Client: My target is a DUF4180 domain-containing protein from Enterobacteriaceae: MMTEELIQTGEIKVLCFAEQGSTFDDDAVREGIGQAIELQAEWIALPIKRLPDSFFDLRTGVAGLWLQKLVNYRLGLAILGDVEPWQRKSKALEALIVECNRGKSCWFLPDLASLQERLAKTGQ

My starting minibinder is: SRLVRRLKREALEALREFKEGTKRGEARRYAANVRRRAKAYAEESGNEVLWIIVKAYIRSIKSLSEDSKEEFIESIIKEIERLQ

Predicted structure:
């Protein structure tokens, strides 16, 4: 079972986490940032199913905190998977997804292929 | 980074006014100022995350319950206060 894999799209390296695994917590985010830096990755890809419920409850501040940490280290975050169930549950979360996808630091995308395609269009 | 600290303070003040306006059903009156101040802070600090969250909140405000509005604004205030 592979926990993470480094992939390359053009000159951009992405540290991809497997769908199998425990729910991410603050320690896992810190460790993932360290791994990305060591491997010279510019992006981290996380399966949406490995994010805790608190990430999707914007009142907890977890999403903001994690996104801020990644931005501080100049890392992008791709959250991969089907967002529709979360969008239906909360207008605030739907709005966050829309605004993230308009930016350059965090993207909610259906799969890794979508991430690679978008990076190829915006990247070097 | 005196400018960044000033813009942070101004954004926090705007958010607090927005929270009070929300409790009185007057959120729209304060939305433009909070957008402007959050954007200014984000541009000068390089902190896109705050701006994304503020935009998301403003877009969703009509669908939030009154308790959720206050909780959401307070979480944004706390997050800004934790930033340098």
């Amino acid at each position: 079972m592979m926990t993470e894999e480094l992939i390359q799209t053009g000159e951009i390296k992405v540290l991809c986490f497997a769908e199998q695994g425990s729910t991410f917590d603050d320690d896992a985010v810190r460790e993932g940032i360290g791994q990305a830096i060591e491997l010279q990755a510019e992006w981290i890809a996380l399966p949406i199913k490995r994010l805790p419920d608190s990430f999707f409850d914007l009142r907890t501040g977890v999403a903001g905190l994690w996104l801020q940490k990644l931005v501080n280290y100049r890392l992008g975050l791709a959250i991969l998977g089907d967002v529709e169930p979360w969008q239906r549950k909360s207008k605030a979360l739907e709005a966050l997804i829309v605004e993230c996808n308009r930016g350059k630091s965090c993207w909610f995308l259906p799969d890794l292929a979508s991430l690679q395609e978008r990076l190829a269009k915006t990247g070097q | 980074s005196r400018l960044v600290r000033r813009l942070k303070r101004e954004a926090l003040e705007a958010l607090r006014e927005f929270k009070e306006g929300t409790k009185r059903g007057e959120a729209r009156r304060y939305a433009a100022n909070v957008r402007r101040r959050a954007k200014a802070y984000a541009e000068e600090s390089g902190n896109e995350v705050l701006w994304i969250i503020v935009k998301a909140y403003i877009r969703s405000i009509k669908s939030l319950s009154e308790d959720s509005k206050e909780e959401f604004i307070e979480s944004i205030i706390k997050e800004i206060e934790r930033l340098q």

How does it sit on the target?

Consultant: Every structure and binding outcome here is a computational estimate, with nothing measured. The binder's helix 3 lies across two helical stretches of the target. Its V49 and I53 meet the stretch holding G64, L67, Q68 and V71, while I52, A56 and S60 meet the one running from A92 to C100. Binder K55 and R59 form salt bridges with target E99. In the preceding loop, N47 and E48 hydrogen-bond to target Q68 and S105 respectively, and helix 4 rests against target L58 and Q68.

Client: With E79K in the first round, is binding tightened or loosened?

Consultant: Tightened, by the look of the prediction, so this becomes the working design. In binder helix 4, the glutamate grazes target L65, and the lysine grazes G64 and L65. Such faint contacts hardly explain the gain, and others shift too: binder V49 gains a backbone hydrogen bond to target Q68 as N47 loses its bond there.

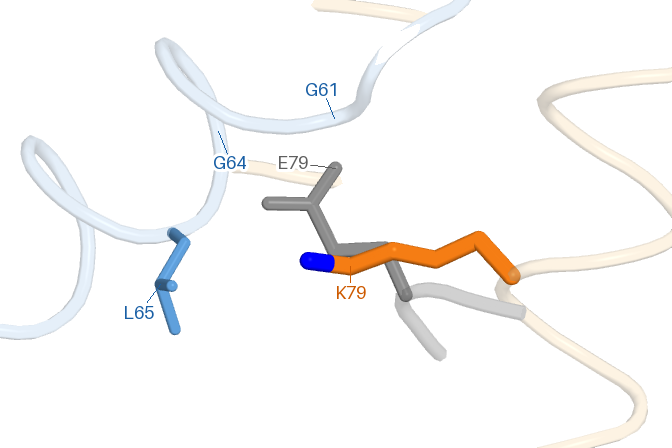
E79K beside target G61, G64 and L65, with the old side chain gray, the new one orange and target residues blue. Only one of the repeated predictions is pictured each time, with dashes for its possible hydrogen bonds; some don't hold up in repeat predictions, and the text doesn't count them.

Client: Could you tell me whether E48L/A56L tends to improve or spoil binding?

Consultant: It is predicted to spoil it badly, and the binder can no longer be placed reliably. Beforehand, loop residue E48 brushes target Q68, V71 and S105, while A56 nestles against target A95 and L96. Leucine may be too big for alanine's spot, though either mutation could be responsible.

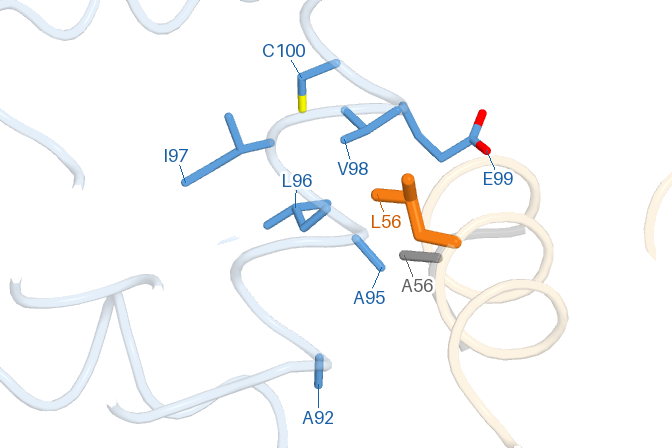
A56L laid onto the earlier design's pose, near target A95, L96 and E99.

Client: What does I53F/K79R do to binding?

Consultant: It strengthens predicted binding, and both mutations carry forward. Binder I53 only skims target G64 and L96, whereas phenylalanine lies against A63, G64, L67 and L96. Glycine has no side chain, so G64 plausibly leaves a shallow hollow that a flat ring can cover. Binder R79 also sits closer to G64 than lysine does, so this round cannot divide the credit.

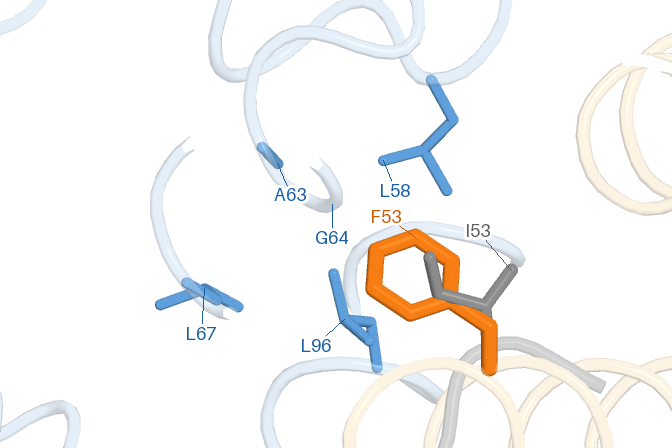
I53F among target L58, A63, G64, L67 and L96.

Client: Could V49L/F53M/A56Y/R59T weaken the interaction?

Consultant: Yes, it is expected to weaken it greatly, with no dependable bound arrangement. These mutations all alter helix 3's contact face: V49 against target L67, Q68 and V71, the F53 ring, the snug A56, and R59 with its salt bridge to target E99. Crowding and lost contacts may both contribute.

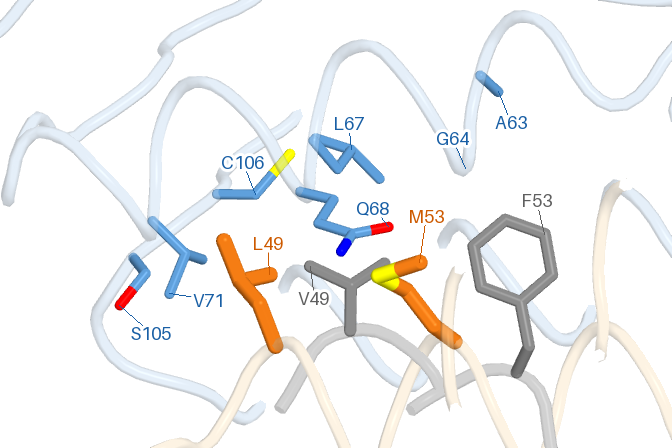
V49L/F53M with target A63, G64, L67, Q68 and V71.

Client: True or false: F53S/A56Y/S63V/L64Q would cost the binder some binding.

Consultant: True, the predicted loss is large, and no trustworthy complex emerges. In the working design, binder S63 and L64 touch target K91, with L64 also reaching A92. Their replacement may matter, but my suspicion falls on removing the ring at 53 while forcing one into the small space at 56.

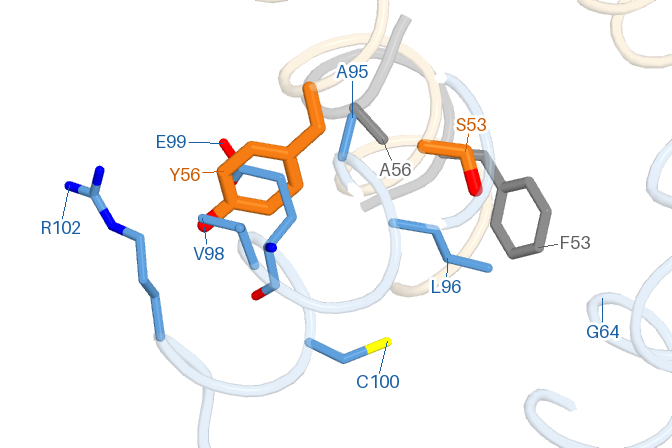
F53S/A56Y laid onto the earlier design's pose, near target G64, A95, L96 and E99.

Client: I'm deciding whether to order S65D. Does it bind better or worse than the working design?

Consultant: Neither, it is predicted to be about the same and is set aside. This binder loop position makes no lasting target contact as serine or aspartate, so the added charge has no evident partner.

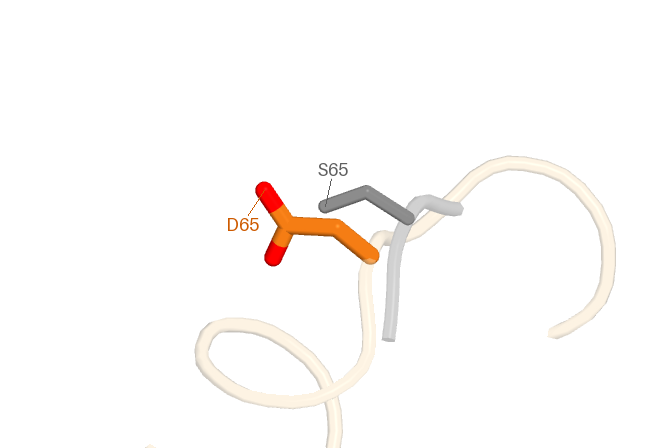
S65D, with no target residue close enough to draw.

Client: With K55R/R59S, is binding tightened or loosened?

Consultant: Loosened, going by the prediction. Arginine at binder position 55 preserves the salt bridge to target E99. Serine at 59, however, gives up its predecessor's bridge and contact with target V98, and only just reaches A95. That shortened side chain is the likelier cause.

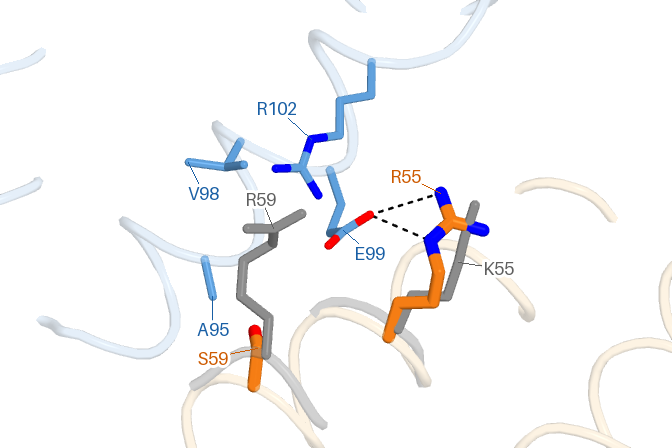
K55R/R59S facing target A95, V98, E99 and R102.

Client: Does S60A tend to improve or spoil binding?

Consultant: It seems to do neither in the model, so serine stays. Both small side chains lightly brush target K91, A92 and A95, suggesting that the hydroxyl contributes little here.

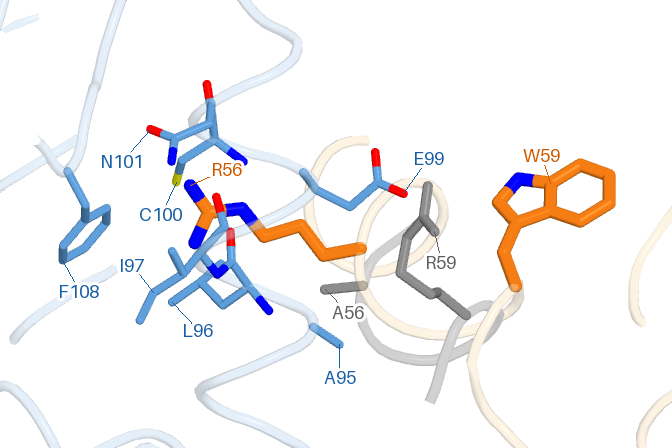
S60A beside target K91, A92 and A95.

Client: What does A56R/R59W do to binding?

Consultant: It sharply weakens predicted binding, leaving the binder's placement uncertain. A long, charged side chain replaces the alanine against target A95 and L96, and tryptophan cannot reproduce binder R59's salt bridge to target E99. Either could hurt.

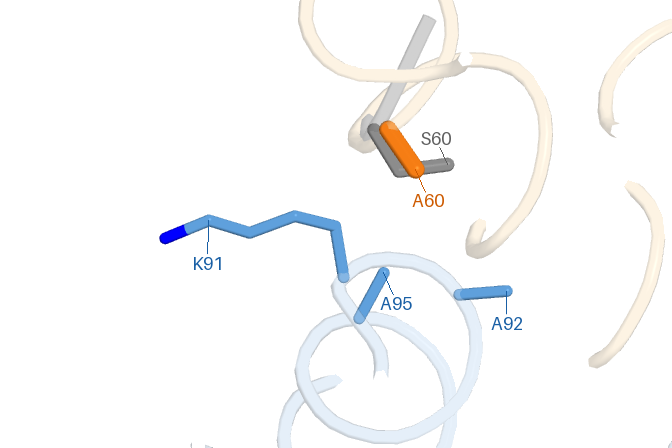
S60A beside target K91, A92 and A95.

Client: Could A56H weaken the interaction?

Consultant: Yes, severely, according to the prediction, which finds no convincing fit. Here position 56 changes alone. Alanine's methyl group sits directly against target A95 and L96, apparently leaving no room for a ring. That reading also fits the variants carrying leucine, tyrosine or arginine there.

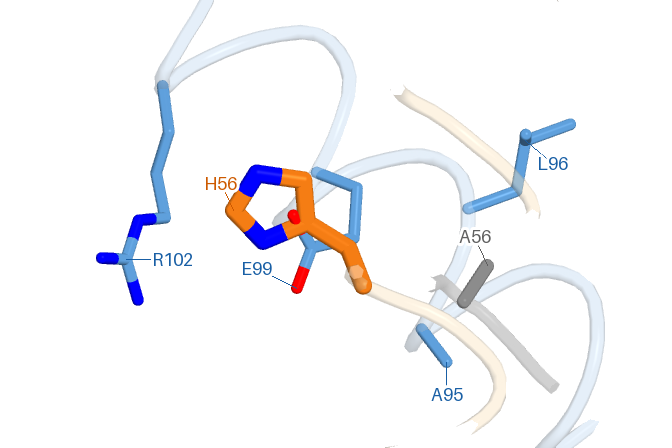
A56H laid onto the earlier design's pose, near target A95, L96, E99 and R102.

Client: True or false: I77E would cost some binding.

Consultant: False, it gains predicted binding and joins the working design. Neither residue holds a target contact, so the effect looks indirect. Along helix 4, binder E74, S75 and K78 now meet target R59, L58 and T60 respectively, while binder F72 leaves target L58 and A92. The helix may be settling differently.

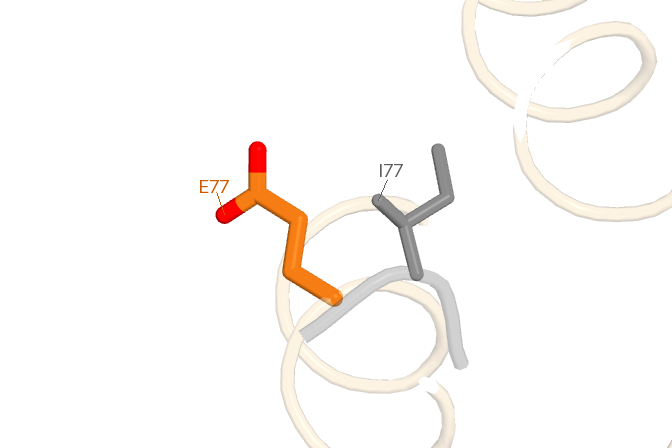
I77E, with no target residue within drawing distance.

Client: I'm considering ordering F53I. Does it bind better or worse than the working design?

Consultant: Much worse; computed binding drops steeply. The ring's close fit against target A63, G64 and L96 shrinks to glancing contact with G64 and L96, and binder R79 loses its hold on G64. This isolates the phenylalanine's value: isoleucine is hydrophobic too, but seems to lack the reach and flat face for this patch.

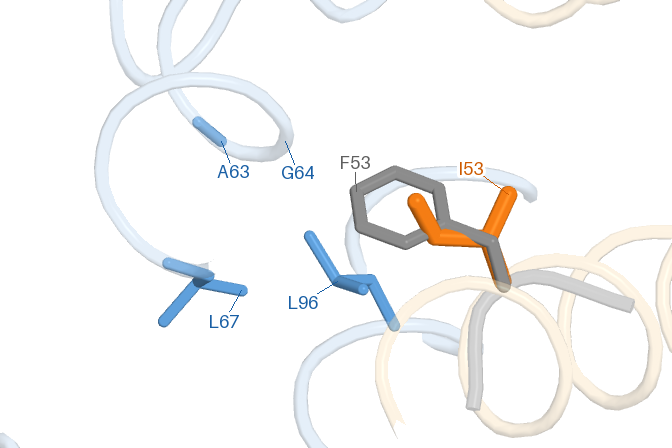
F53I among target A63, G64, L67 and L96.

Client: With R59Y, is binding tightened or loosened?

Consultant: Loosened, the model suggests. The binder's tyrosine still lies against target A95 but loses the V98 contact and E99 salt bridge. Arginine's reach and charge apparently outweigh any repulsion from nearby target R102, consistent with the serine variant.

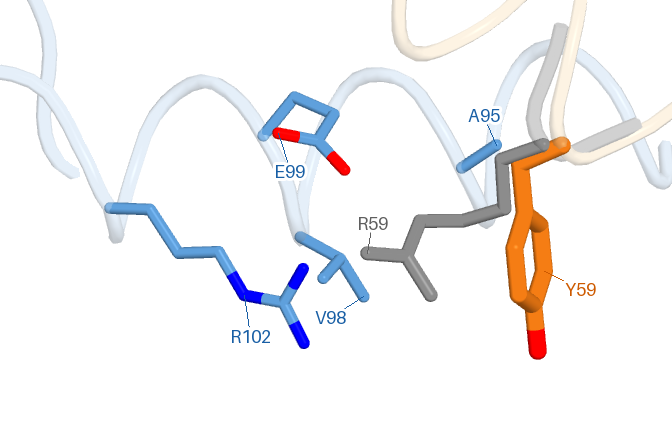
Binder R59Y facing target A95, V98, E99 and R102.

Client: Would you say N47Q/I52V tends to improve or spoil binding?

Consultant: It is expected to spoil it substantially. Valine retains I52's contacts with target E99 and C100. In the binder's loop, N47 touches target V71 and hydrogen-bonds to N72, whereas the longer glutamine rests on Q68. Its neighbour E48 loses hydrogen bonds to the backbone of target K104 and S105, and new backbone bonds to Q68 evidently don't compensate. A disturbed loop is plausible, though the smaller valine may share the blame.

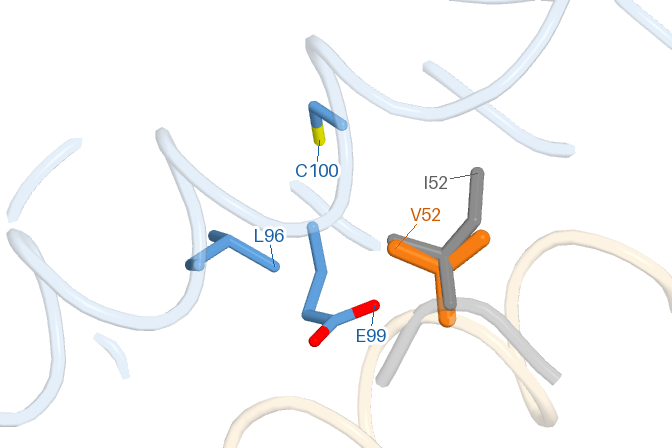
I52V beside target L96, E99 and C100.

Client: What does S60V/R79E do to binding?

Consultant: It strengthens modelled binding, and both mutations are kept. Valine settles against target K91, which serine only skims. Glutamate at 79 trades arginine's firm contact with target G64 for light touches on G61 and G64, while binder R82 takes up G64 and hydrogen-bonds to target Q68. Neither mutation is isolated, but a positive charge at 79 appears dispensable here.

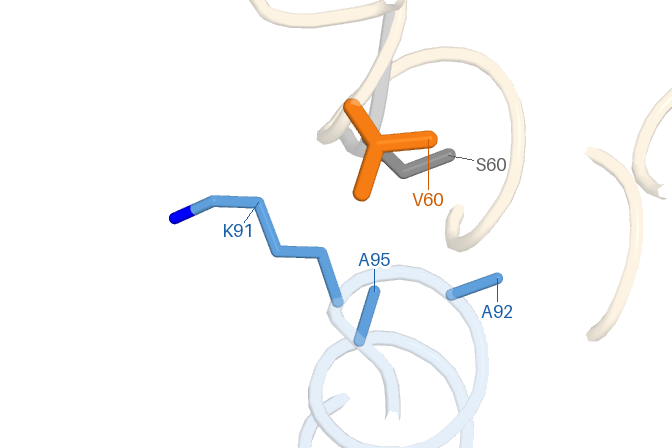
S60V near target K91, A92 and A95.

Client: Could L64G weaken the interaction?

Consultant: Yes, it is predicted to weaken it. Neither version of this binder loop residue steadily touches the target at this stage. Yet binder F53 loses target A63, V60 loses K91, and R82 loses its bond to Q68, despite contacts gained by binder A56 and F72. Glycine's flexibility may let the adjoining helices shift.

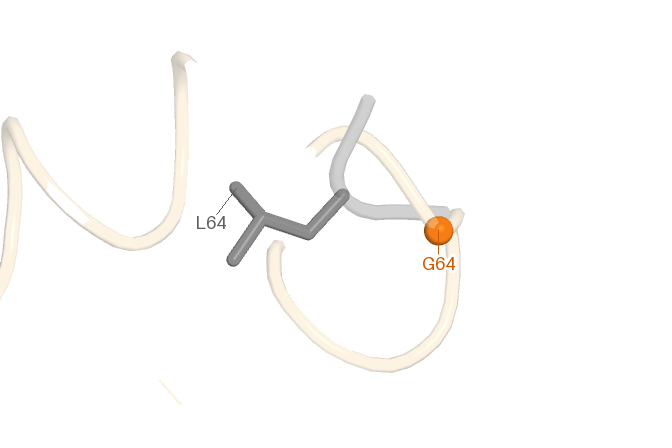
L64G, with the old binder laid onto the new pose and no target residue near enough to draw.

Client: True or false: T22V/S65D would cost some binding.

Consultant: False, predicted binding is retained at about the same level, and the working design stands. Binder positions 22, in helix 1, and 65, in the loop, have no persistent target contact before or after. Binder F72 picks up target A92 without apparent benefit.

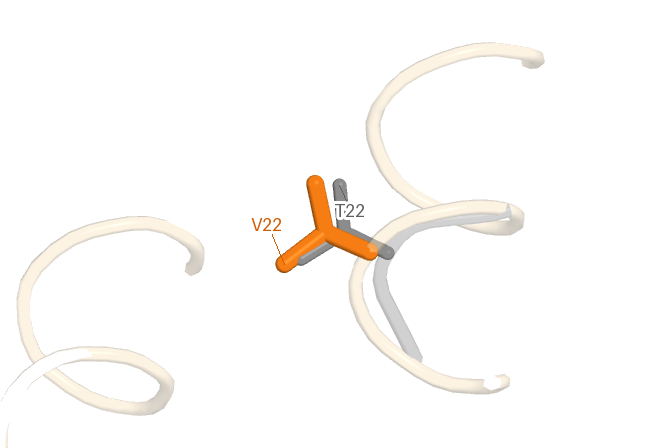
T22V, with no target residue close enough to show.

Client: Suppose I order K19L/L64G/S65D/F72L. Does it bind better or worse than the working design?

Consultant: Better; predicted binding improves, and the whole set is kept. Binder D65 now meets target K91, a reasonable neighbour for an acidic side chain, and L72 grazes target A92 where F72 has no stable contact. Binder V60 and E71 also gain A92, while positions 19 and 64 stay off the target. Since L64G alone hurts and S65D alone changes little, the mutations may depend on one another, and none can take the credit.

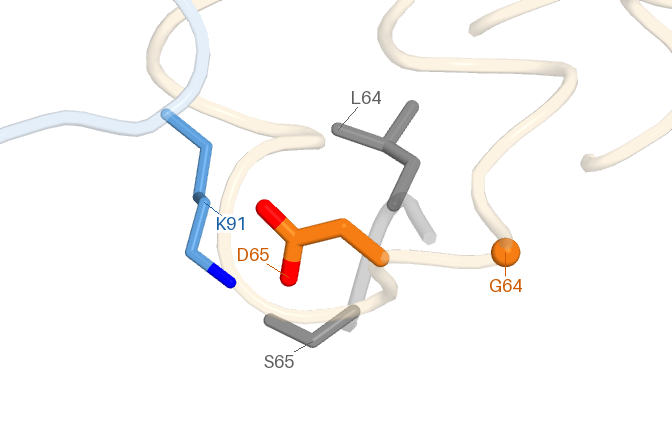
L64G/S65D near target K91, with the old binder laid onto the new pose.

Client: Which design comes out best overall?

Consultant: That one, which is predicted to bind far better than the start, with a confidently modelled interface. It carries K19L/I53F/S60V/L64G/S65D/F72L/I77E, and position 79 is back to glutamate. Its sequence is: SRLVRRLKREALEALREFLEGTKRGEARRYAANVRRRAKAYAEESGNEVLWIFVKAYIRVIKSGDEDSKEELIESIEKEIERLQ

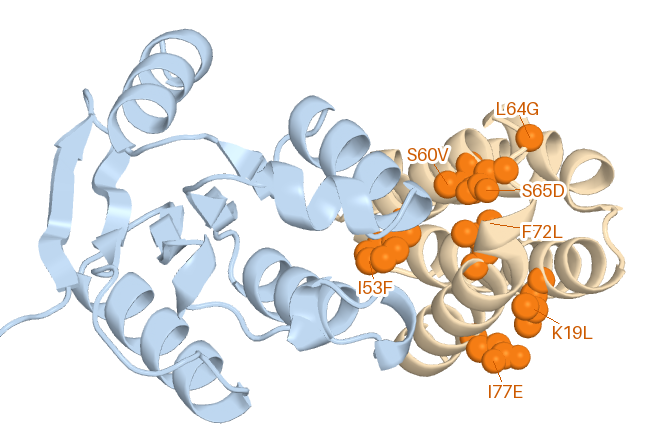
The whole final complex, with the target pale blue, the binder pale orange and side chains that differ from the start as orange spheres.

Client: So what does this target want from a binder?

Consultant: The predictions favor a closely fitted helix 3. That means phenylalanine at 53 over target A63, G64 and L96, a small alanine at 56 against A95 and L96, and arginine at 59 joining a positive residue at 55 to pair with target E99. Hydrophobic V49, I52 and V60 complete that face of the binder.

Around it, the favored design keeps loop residues N47 and E48 for hydrogen bonds to target Q68, K104 and S105, and places D65 by target K91. Helix 4 adds contacts through E71, E74, S75, K78 and R82, apparently helped indirectly by E77.

The predictions argue against bulk at binder position 56, losing the ring at 53, removing the charge at 59, and combining N47Q with I52V. Glycine at 64 is favored only together with its accompanying mutations.